# Swaps in a nanobody against a Chloroflexota protein

The target is the 1-deoxy-D-xylulose 5-phosphate reductoisomerase N-terminal domain-containing protein from a Chloroflexota bacterium.

Target sequence: MVIKKKGLAILGSTGSIGTQTLDIVRSFPNNFKVIGLAANNNIACLKNQIEEFSPKSISFNPSSPNKHFLKHFSYSNILMEDMVKDPDVDIVIAATNGCSSLKPIIEAINSKKKNWSCK

Starting nanobody, numbered sequentially along the chain: QVQLVESGGGVVQTGDSLMLSCTVSGHISDNARLGWFRQTPRKQREFVAAINWKRDNTIYGNSVKGRFTVSRDNAKNMVYLRMNSLKPEDTAVYFCAVLERPGLSVYNPNNFDYWGQGTQVTVSS

This is the structural model for those sequences.
Amino acid sequence: MVIKKKGLAILGSTGSIGTQTLDIVRSFPNNFKVIGLAANNNIACLKNQIEEFSPKSISFNPSSPNKHFLKHFSYSNILMEDMVKDPDVDIVIAATNGCSSLKPIIEAINSKKKNWSCK
Amino acid sequence: QVQLVESGGGVVQTGDSLMLSCTVSGHISDNARLGWFRQTPRKQREFVAAINWKRDNTIYGNSVKGRFTVSRDNAKNMVYLRMNSLKPEDTAVYFCAVLERPGLSVYNPNNFDYWGQGTQVTVSS
Repeated sequence: MVIKKKGLAILGSTGSIGTQTLDIVRSFPNNFKVIGLAANNNIACLKNQIEEFSPKSISFNPSSPNKHFLKHFSYSNILMEDMVKDPDVDIVIAATNGCSSLKPIIEAINSKKKNWSCK
Repeated sequence: QVQLVESGGGVVQTGDSLMLSCTVSGHISDNARLGWFRQTPRKQREFVAAINWKRDNTIYGNSVKGRFTVSRDNAKNMVYLRMNSLKPEDTAVYFCAVLERPGLSVYNPNNFDYWGQGTQVTVSS
């Protein structure tokens, strides 16, 4: 049996914790993969993340003035609630409110939590 | 079983253009990405460009951005690399590769599942 990579849904992927989480994925490609990326208004950063990682799903603010940057990617904008229900998602990183440390992500991985949120 | 065959390599002069082709045999996922890498002796493989198999997003390495264009023709199971304004520094063996799994960075050659045998490009001064 091959050890399966852990699938991540990253809510707030363009913020500090979200970008640090993606650095972990780059550093540990045998352990993690990105299933979902969710951002609000930083569509330019989300675009770059989509180009690098090609996640299964994305979520963003449908009222964002910059959503046209994603027009040619053929993604549907899904709800974050639906993204996290995907059976490929093993861990949800809820990084929407200003955490600036990798330590909570490492602790969530080590404790086998399915959900982690910034406090 | 996926097989990749590169073609179109050769010897050209500085400033020339050249187009490489990669023929894909076998089934690959709709979410797959096709990448081009290049390698010189004693160096690690360098990321050149990638394109999604079914989505039209592309990504380029910094050293080739603005000069190279990756494209695909799904009807022919082909991926192309058009190389313009070639320099001696572009001399390398060019490889086509497939990354089937979503969520992994295209920059890391170790993430790619299938590789072609490579085609030599030599750019003379």

Every structure and outcome here is a computed prediction, with nothing measured in a laboratory.

## 1. What does Ser105His do to the binder?

The candidate ranks far worse than the starting design, which remains the running best. Ser105, in the binder's CDR3 loop, hydrogen-bonds to target Glu52 and rests against both it and Phe53. Histidine yields no reliable binding pose, perhaps because its ring is too large to stand in for a hydroxyl.

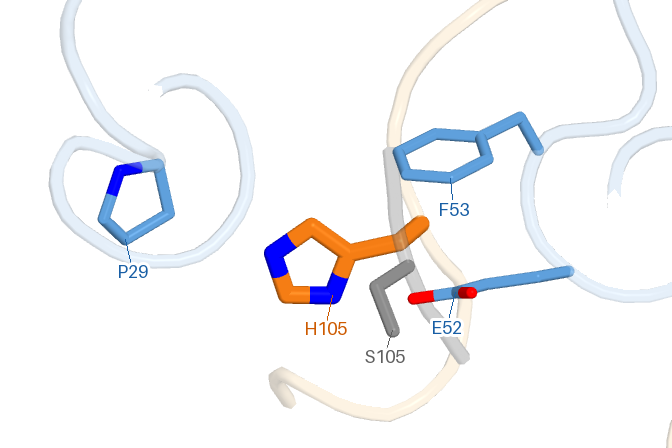
Ser105His beside target Pro29, Glu52 and Phe53, with the old side chain gray, the new one orange and target residues blue. In every panel, a dashed line is a polar contact in that particular model; the text counts only contacts that most of the models share.

## 2. How do Asn52Glu and Asp56Ala fare together?

This pair of CDR2 swaps is predicted to be damaging and is dropped. Binder Asn52 hydrogen-bonds to target Ser54, while binder Asp56 only grazes target His72. With both replaced, the nanobody's placement becomes uncertain. A longer, charged glutamate may spoil the hydrogen bond, but either swap could be responsible.

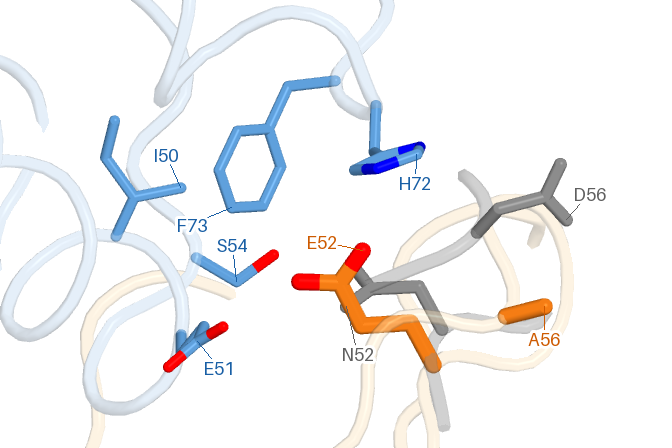
Asn52Glu and Asp56Ala with target Ile50, Glu51, Ser54, His72 and Phe73.

## 3. What follows from Asn57Ser with Val106His?

The result ranks far worse than the running best, so neither is kept. In CDR2, Asn57 lies against target Phe73; in CDR3, Val106 bonds backbone to backbone with target Glu52. Histidine could in principle keep that bond, and without a dependable model of the new complex, the contacts leave the loss unexplained.

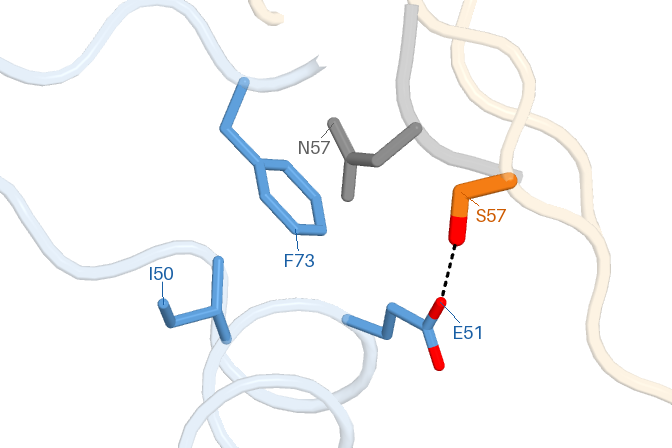
Asn57Ser near target Ile50, Glu51 and Phe73.

## 4. What happens with Asn52Leu and Gly103Leu?

They are predicted to be severely damaging and are discarded. Leucine cannot make the side-chain hydrogen bond that binder Asn52 forms with target Ser54. Gly103, in CDR3, pairs its backbone with that of target Val34 and Phe53, a close approach that a side chain may disturb. No convincing pose emerges, and the two effects cannot be separated.

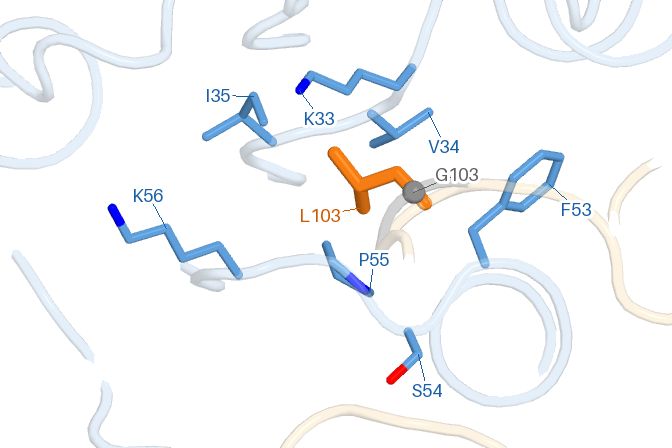
Gly103Leu overlaid on the earlier pose, near target Lys33, Val34, Phe53 and Ser54.

## 5. Where do Arg33Lys and Asn111Pro leave the design?

It ranks far worse, and the running best stands. Arg33, in CDR1, hydrogen-bonds to the backbone of target Glu52 and Phe53 and leans on Ser54. Asn111, in CDR3, just brushes target Pro29. The candidate has no settled pose. Lysine keeps the charge but lacks arginine's spread of hydrogen-bond donors, while proline restricts the loop; either could matter.

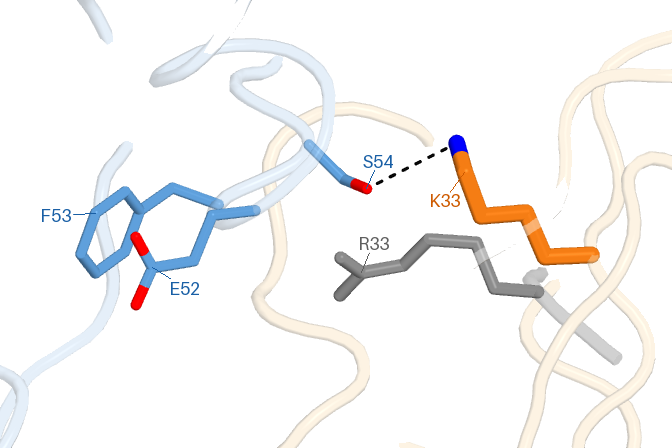
Arg33Lys next to target Glu52, Phe53 and Ser54.

## 6. What is the effect of Asn110Asp?

This swap is predicted to be strongly advantageous, and the candidate becomes the running best. Neither residue at this CDR3 position keeps a consistent contact with the target, although binder Val106 now packs against target Glu52. Replacing an amide with a similarly sized carboxylate may help shape the loop or improve the overall charge match, but direct contacts do not explain the gain.

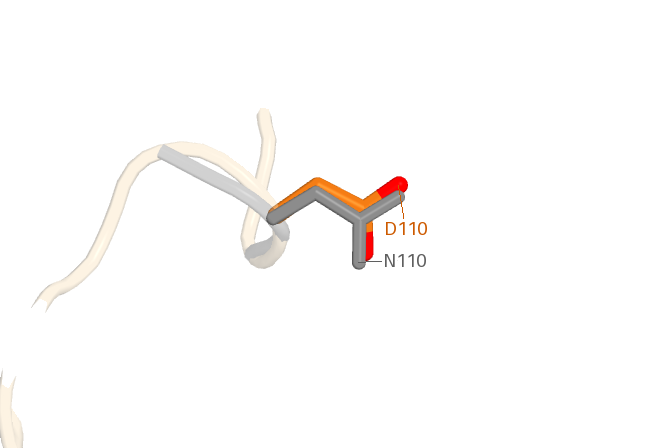
Asn110Asp, with no target residue near enough to draw.

## 7. How does Gly103Phe compare?

It ranks far worse than the running best, now carrying Asn110Asp, and is set aside. In that design, the backbone of binder Gly103 bonds to those of target Val34, Phe53 and Ser54. Phenylalanine leaves the pose uncertain, plausibly because it adds bulk and removes flexibility where the chains meet closely.

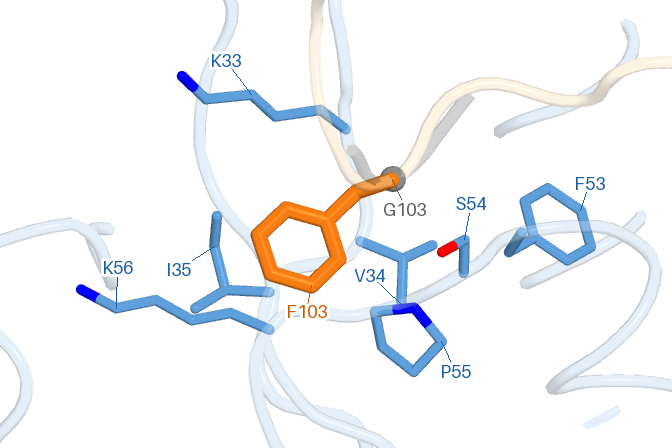
Gly103Phe superimposed on the earlier pose, with target Val34, Phe53, Ser54 and their neighbors.

## 8. What comes of Ser105Asp?

The swap is predicted to be highly damaging, so serine stays. Binder Ser105 hydrogen-bonds to target Glu52 and nestles against target Phe53, whereas the aspartate version cannot be placed reliably. A carboxylate lacks serine's donor hydrogen and would probably repel the glutamate. Together with the histidine result, this suggests a preference for a small, neutral donor.

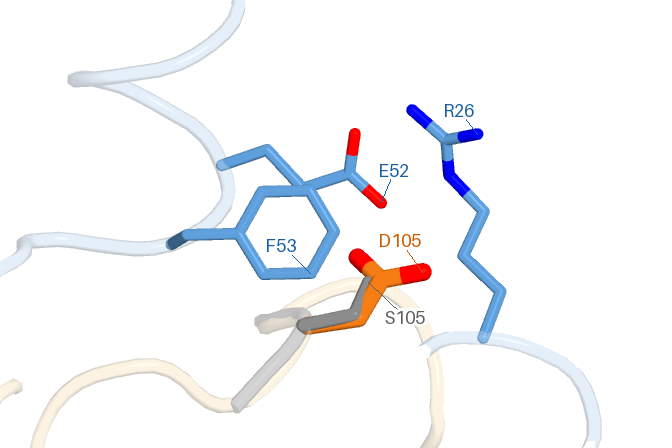
Ser105Asp laid onto the earlier pose beside target Arg26, Glu52 and Phe53.

## 9. What if Leu104Met is paired with Tyr107Leu?

The candidate ranks far worse and is not carried forward. Within CDR3, Leu104 rests on target Lys5 and Lys33, whose long carbon stems offer a nonpolar surface, and Tyr107 lies against target Glu52. The swaps give no trustworthy pose. Both new residues are hydrophobic, so shape may matter, though neither swap is tested alone.

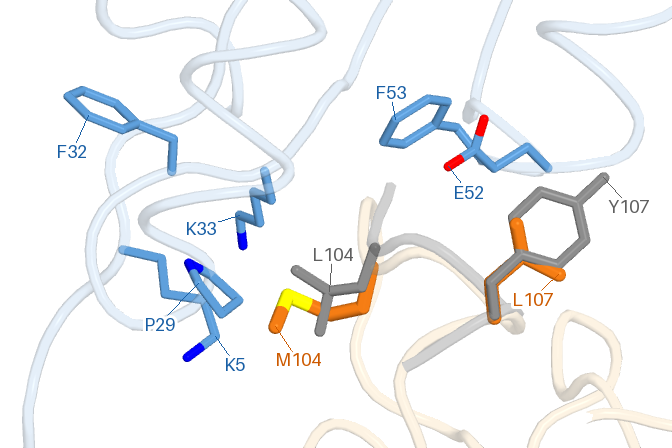
Leu104Met and Tyr107Leu overlaid on the earlier pose, near target Lys5, Pro29, Lys33 and Glu52.

## 10. How does the design respond to Asn52Phe and Leu104Val?

Together they are predicted to be very damaging, and both are dropped. Phenylalanine removes the binder amide that bonds to target Ser54, and the shorter valine may not reach target Lys5 and Lys33 as leucine does. The modelled complex is too uncertain to show which loss matters.

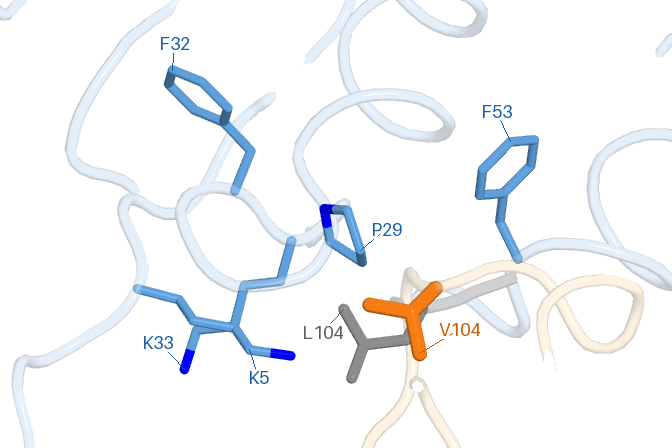
Leu104Val among target Lys5, Pro29, Phe32, Lys33 and Phe53.

## 11. What do Asn31Asp and Arg101Glu change?

This candidate ranks far better, and both swaps join Asn110Asp in the running best. Arg101, in CDR3, holds a positive charge close to the likewise positive target Lys5. Glutamate instead forms salt bridges with target Lys5 and Lys33 and packs against the latter. Position 31, in CDR1, has no lasting target contact before or after. Turning repulsion into attraction is the likeliest explanation, but no candidate isolates either swap.

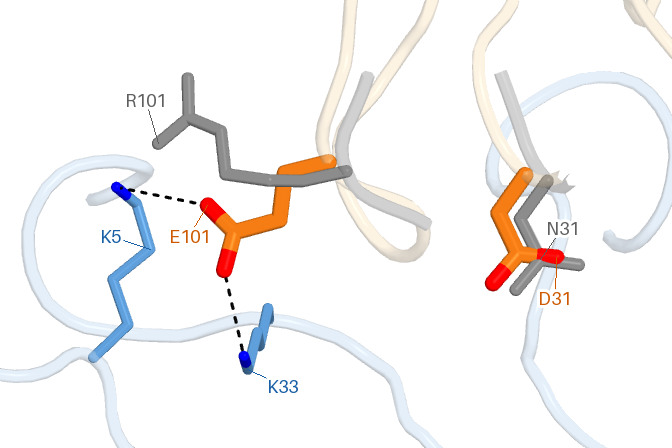
Arg101Glu and Asn31Asp, shown with target Lys5 and Lys33.

## 12. How do Arg33Gly and Asp56Glu work out?

The pair ranks far worse than the new running best and is discarded. Glycine removes the side chain through which binder Arg33 holds the backbone of target Glu52 and Phe53. Binder Asp56 only skims target His72 and Ser74. No firm pose remains; losing the arginine seems the likelier cause, although the swaps are not separated.

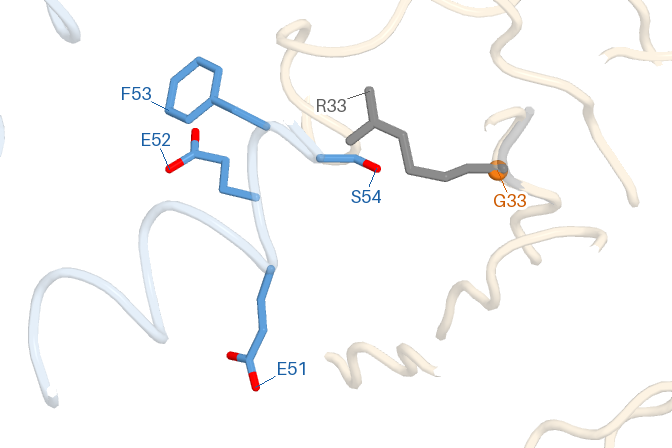
Arg33Gly placed on the earlier pose, with target Glu51, Glu52, Phe53 and Ser54.

## 13. What does Gly103Asp bring?

It is predicted to be severely damaging, and glycine is retained. Binder Gly103 bonds to the backbone of target Val34 and Phe53, while aspartate gives no dependable pose. Despite the target lysines nearby, a negative side chain apparently cannot make up for losing glycine's compactness or flexibility.

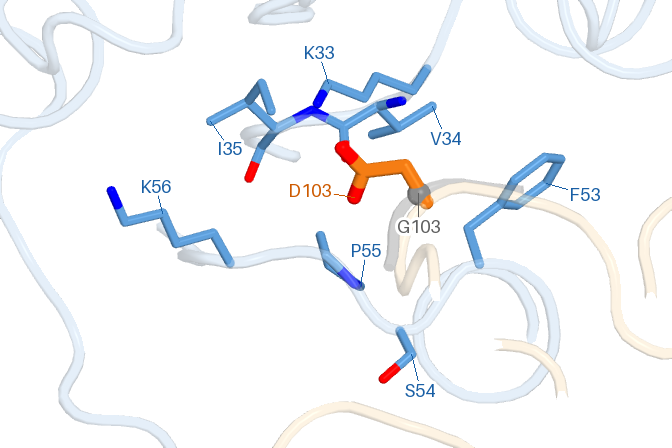
Gly103Asp overlaid on the earlier pose, near target Lys33, Val34, Phe53 and Lys56.

## 14. How does Gly103Tyr fare?

This candidate ranks far worse and is not kept. Binder Tyr103 preserves glycine's backbone bonds to target Val34 and Phe53, and adds packing against target Lys33, Val34, Ile35, Pro55 and Lys56. However, binder Glu101 loses its salt bridge and packing with target Lys33, and binder Arg33 loses its bond to the backbone of target Phe53. A large side chain can apparently fit, but at the expense of more useful interactions.

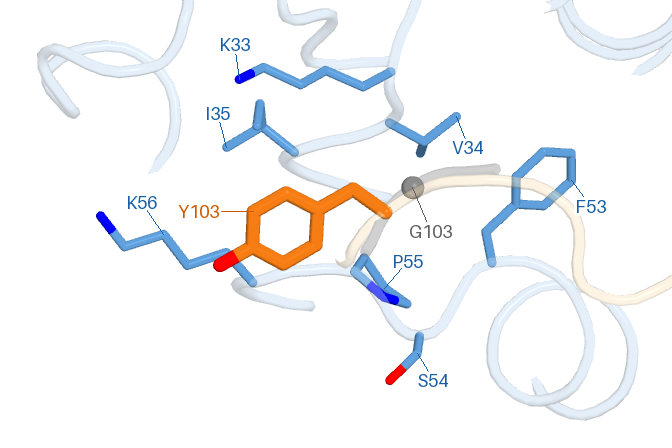
Gly103Tyr with target Lys33, Val34, Ile35, Phe53, Pro55 and Lys56.

## 15. What happens with Asn57Gly?

The swap is predicted to be tolerated, ranking about the same, and the running best keeps its asparagine. Glycine gives up the CDR2 contact with target Phe73. Binder Arg55 stops packing against target Tyr75 but gains hydrogen bonds to target Ser54 and to the backbone of Ser54 and Pro55. Meanwhile, binder Asn52 loses its bond to target Ser54, and binder Arg33 its bond to the backbone of target Phe53. These gains and losses seem to balance.

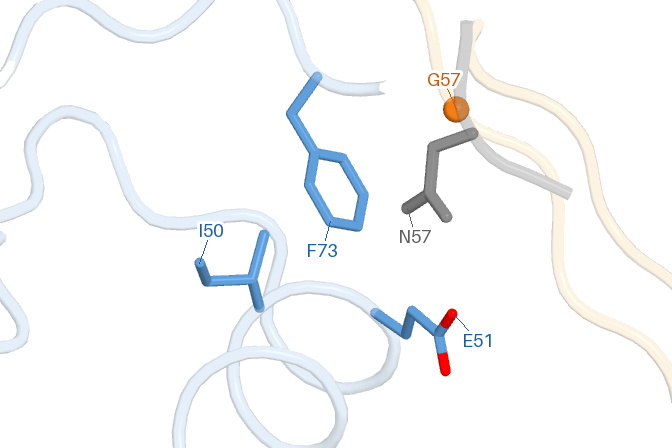
Asn57Gly beside target Ile50, Glu51 and Phe73.

## Which design ranks best, and what does this target want?

The best design is candidate 11, carrying Asn31Asp, Arg101Glu and Asn110Asp. It ranks far better than the start, and its interface is predicted with confidence.

Final sequence: QVQLVESGGGVVQTGDSLMLSCTVSGHISDDARLGWFRQTPRKQREFVAAINWKRDNTIYGNSVKGRFTVSRDNAKNMVYLRMNSLKPEDTAVYFCAVLEEPGLSVYNPDNFDYWGQGTQVTVSS

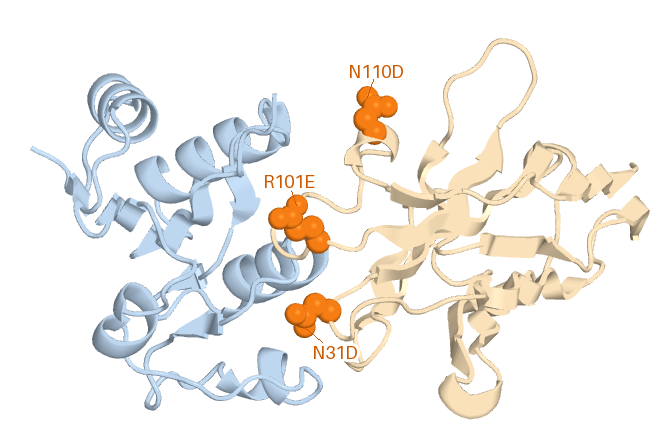
The whole final complex, with the target pale blue, the binder pale orange and side chains that differ from the start as orange spheres.

The predictions favor a CDR3 that lies closely along the target's backbone, with binder Gly103 bonding to target Val34 and Phe53, and binder Val106 to target Glu52. They prefer glycine at binder position 103 and a small hydroxyl at 105. Binder Leu104 and Tyr107 supply packing, while binder Arg33 and Asn52 hydrogen-bond to the target stretch from Glu52 to Ser54. These residues and Val106 look worth keeping, though each is changed only in paired swaps. Binder position 57 can do without its side chain.

The predictions also favor added negative charge in particular places: binder Glu101 facing target Lys5 and Lys33, tested together with Asp31, and binder Asp110 away from direct contact. They argue against a positive charge facing those lysines, aspartate or histidine at binder position 105, and any of the side chains tried at 103, even one that adds contacts.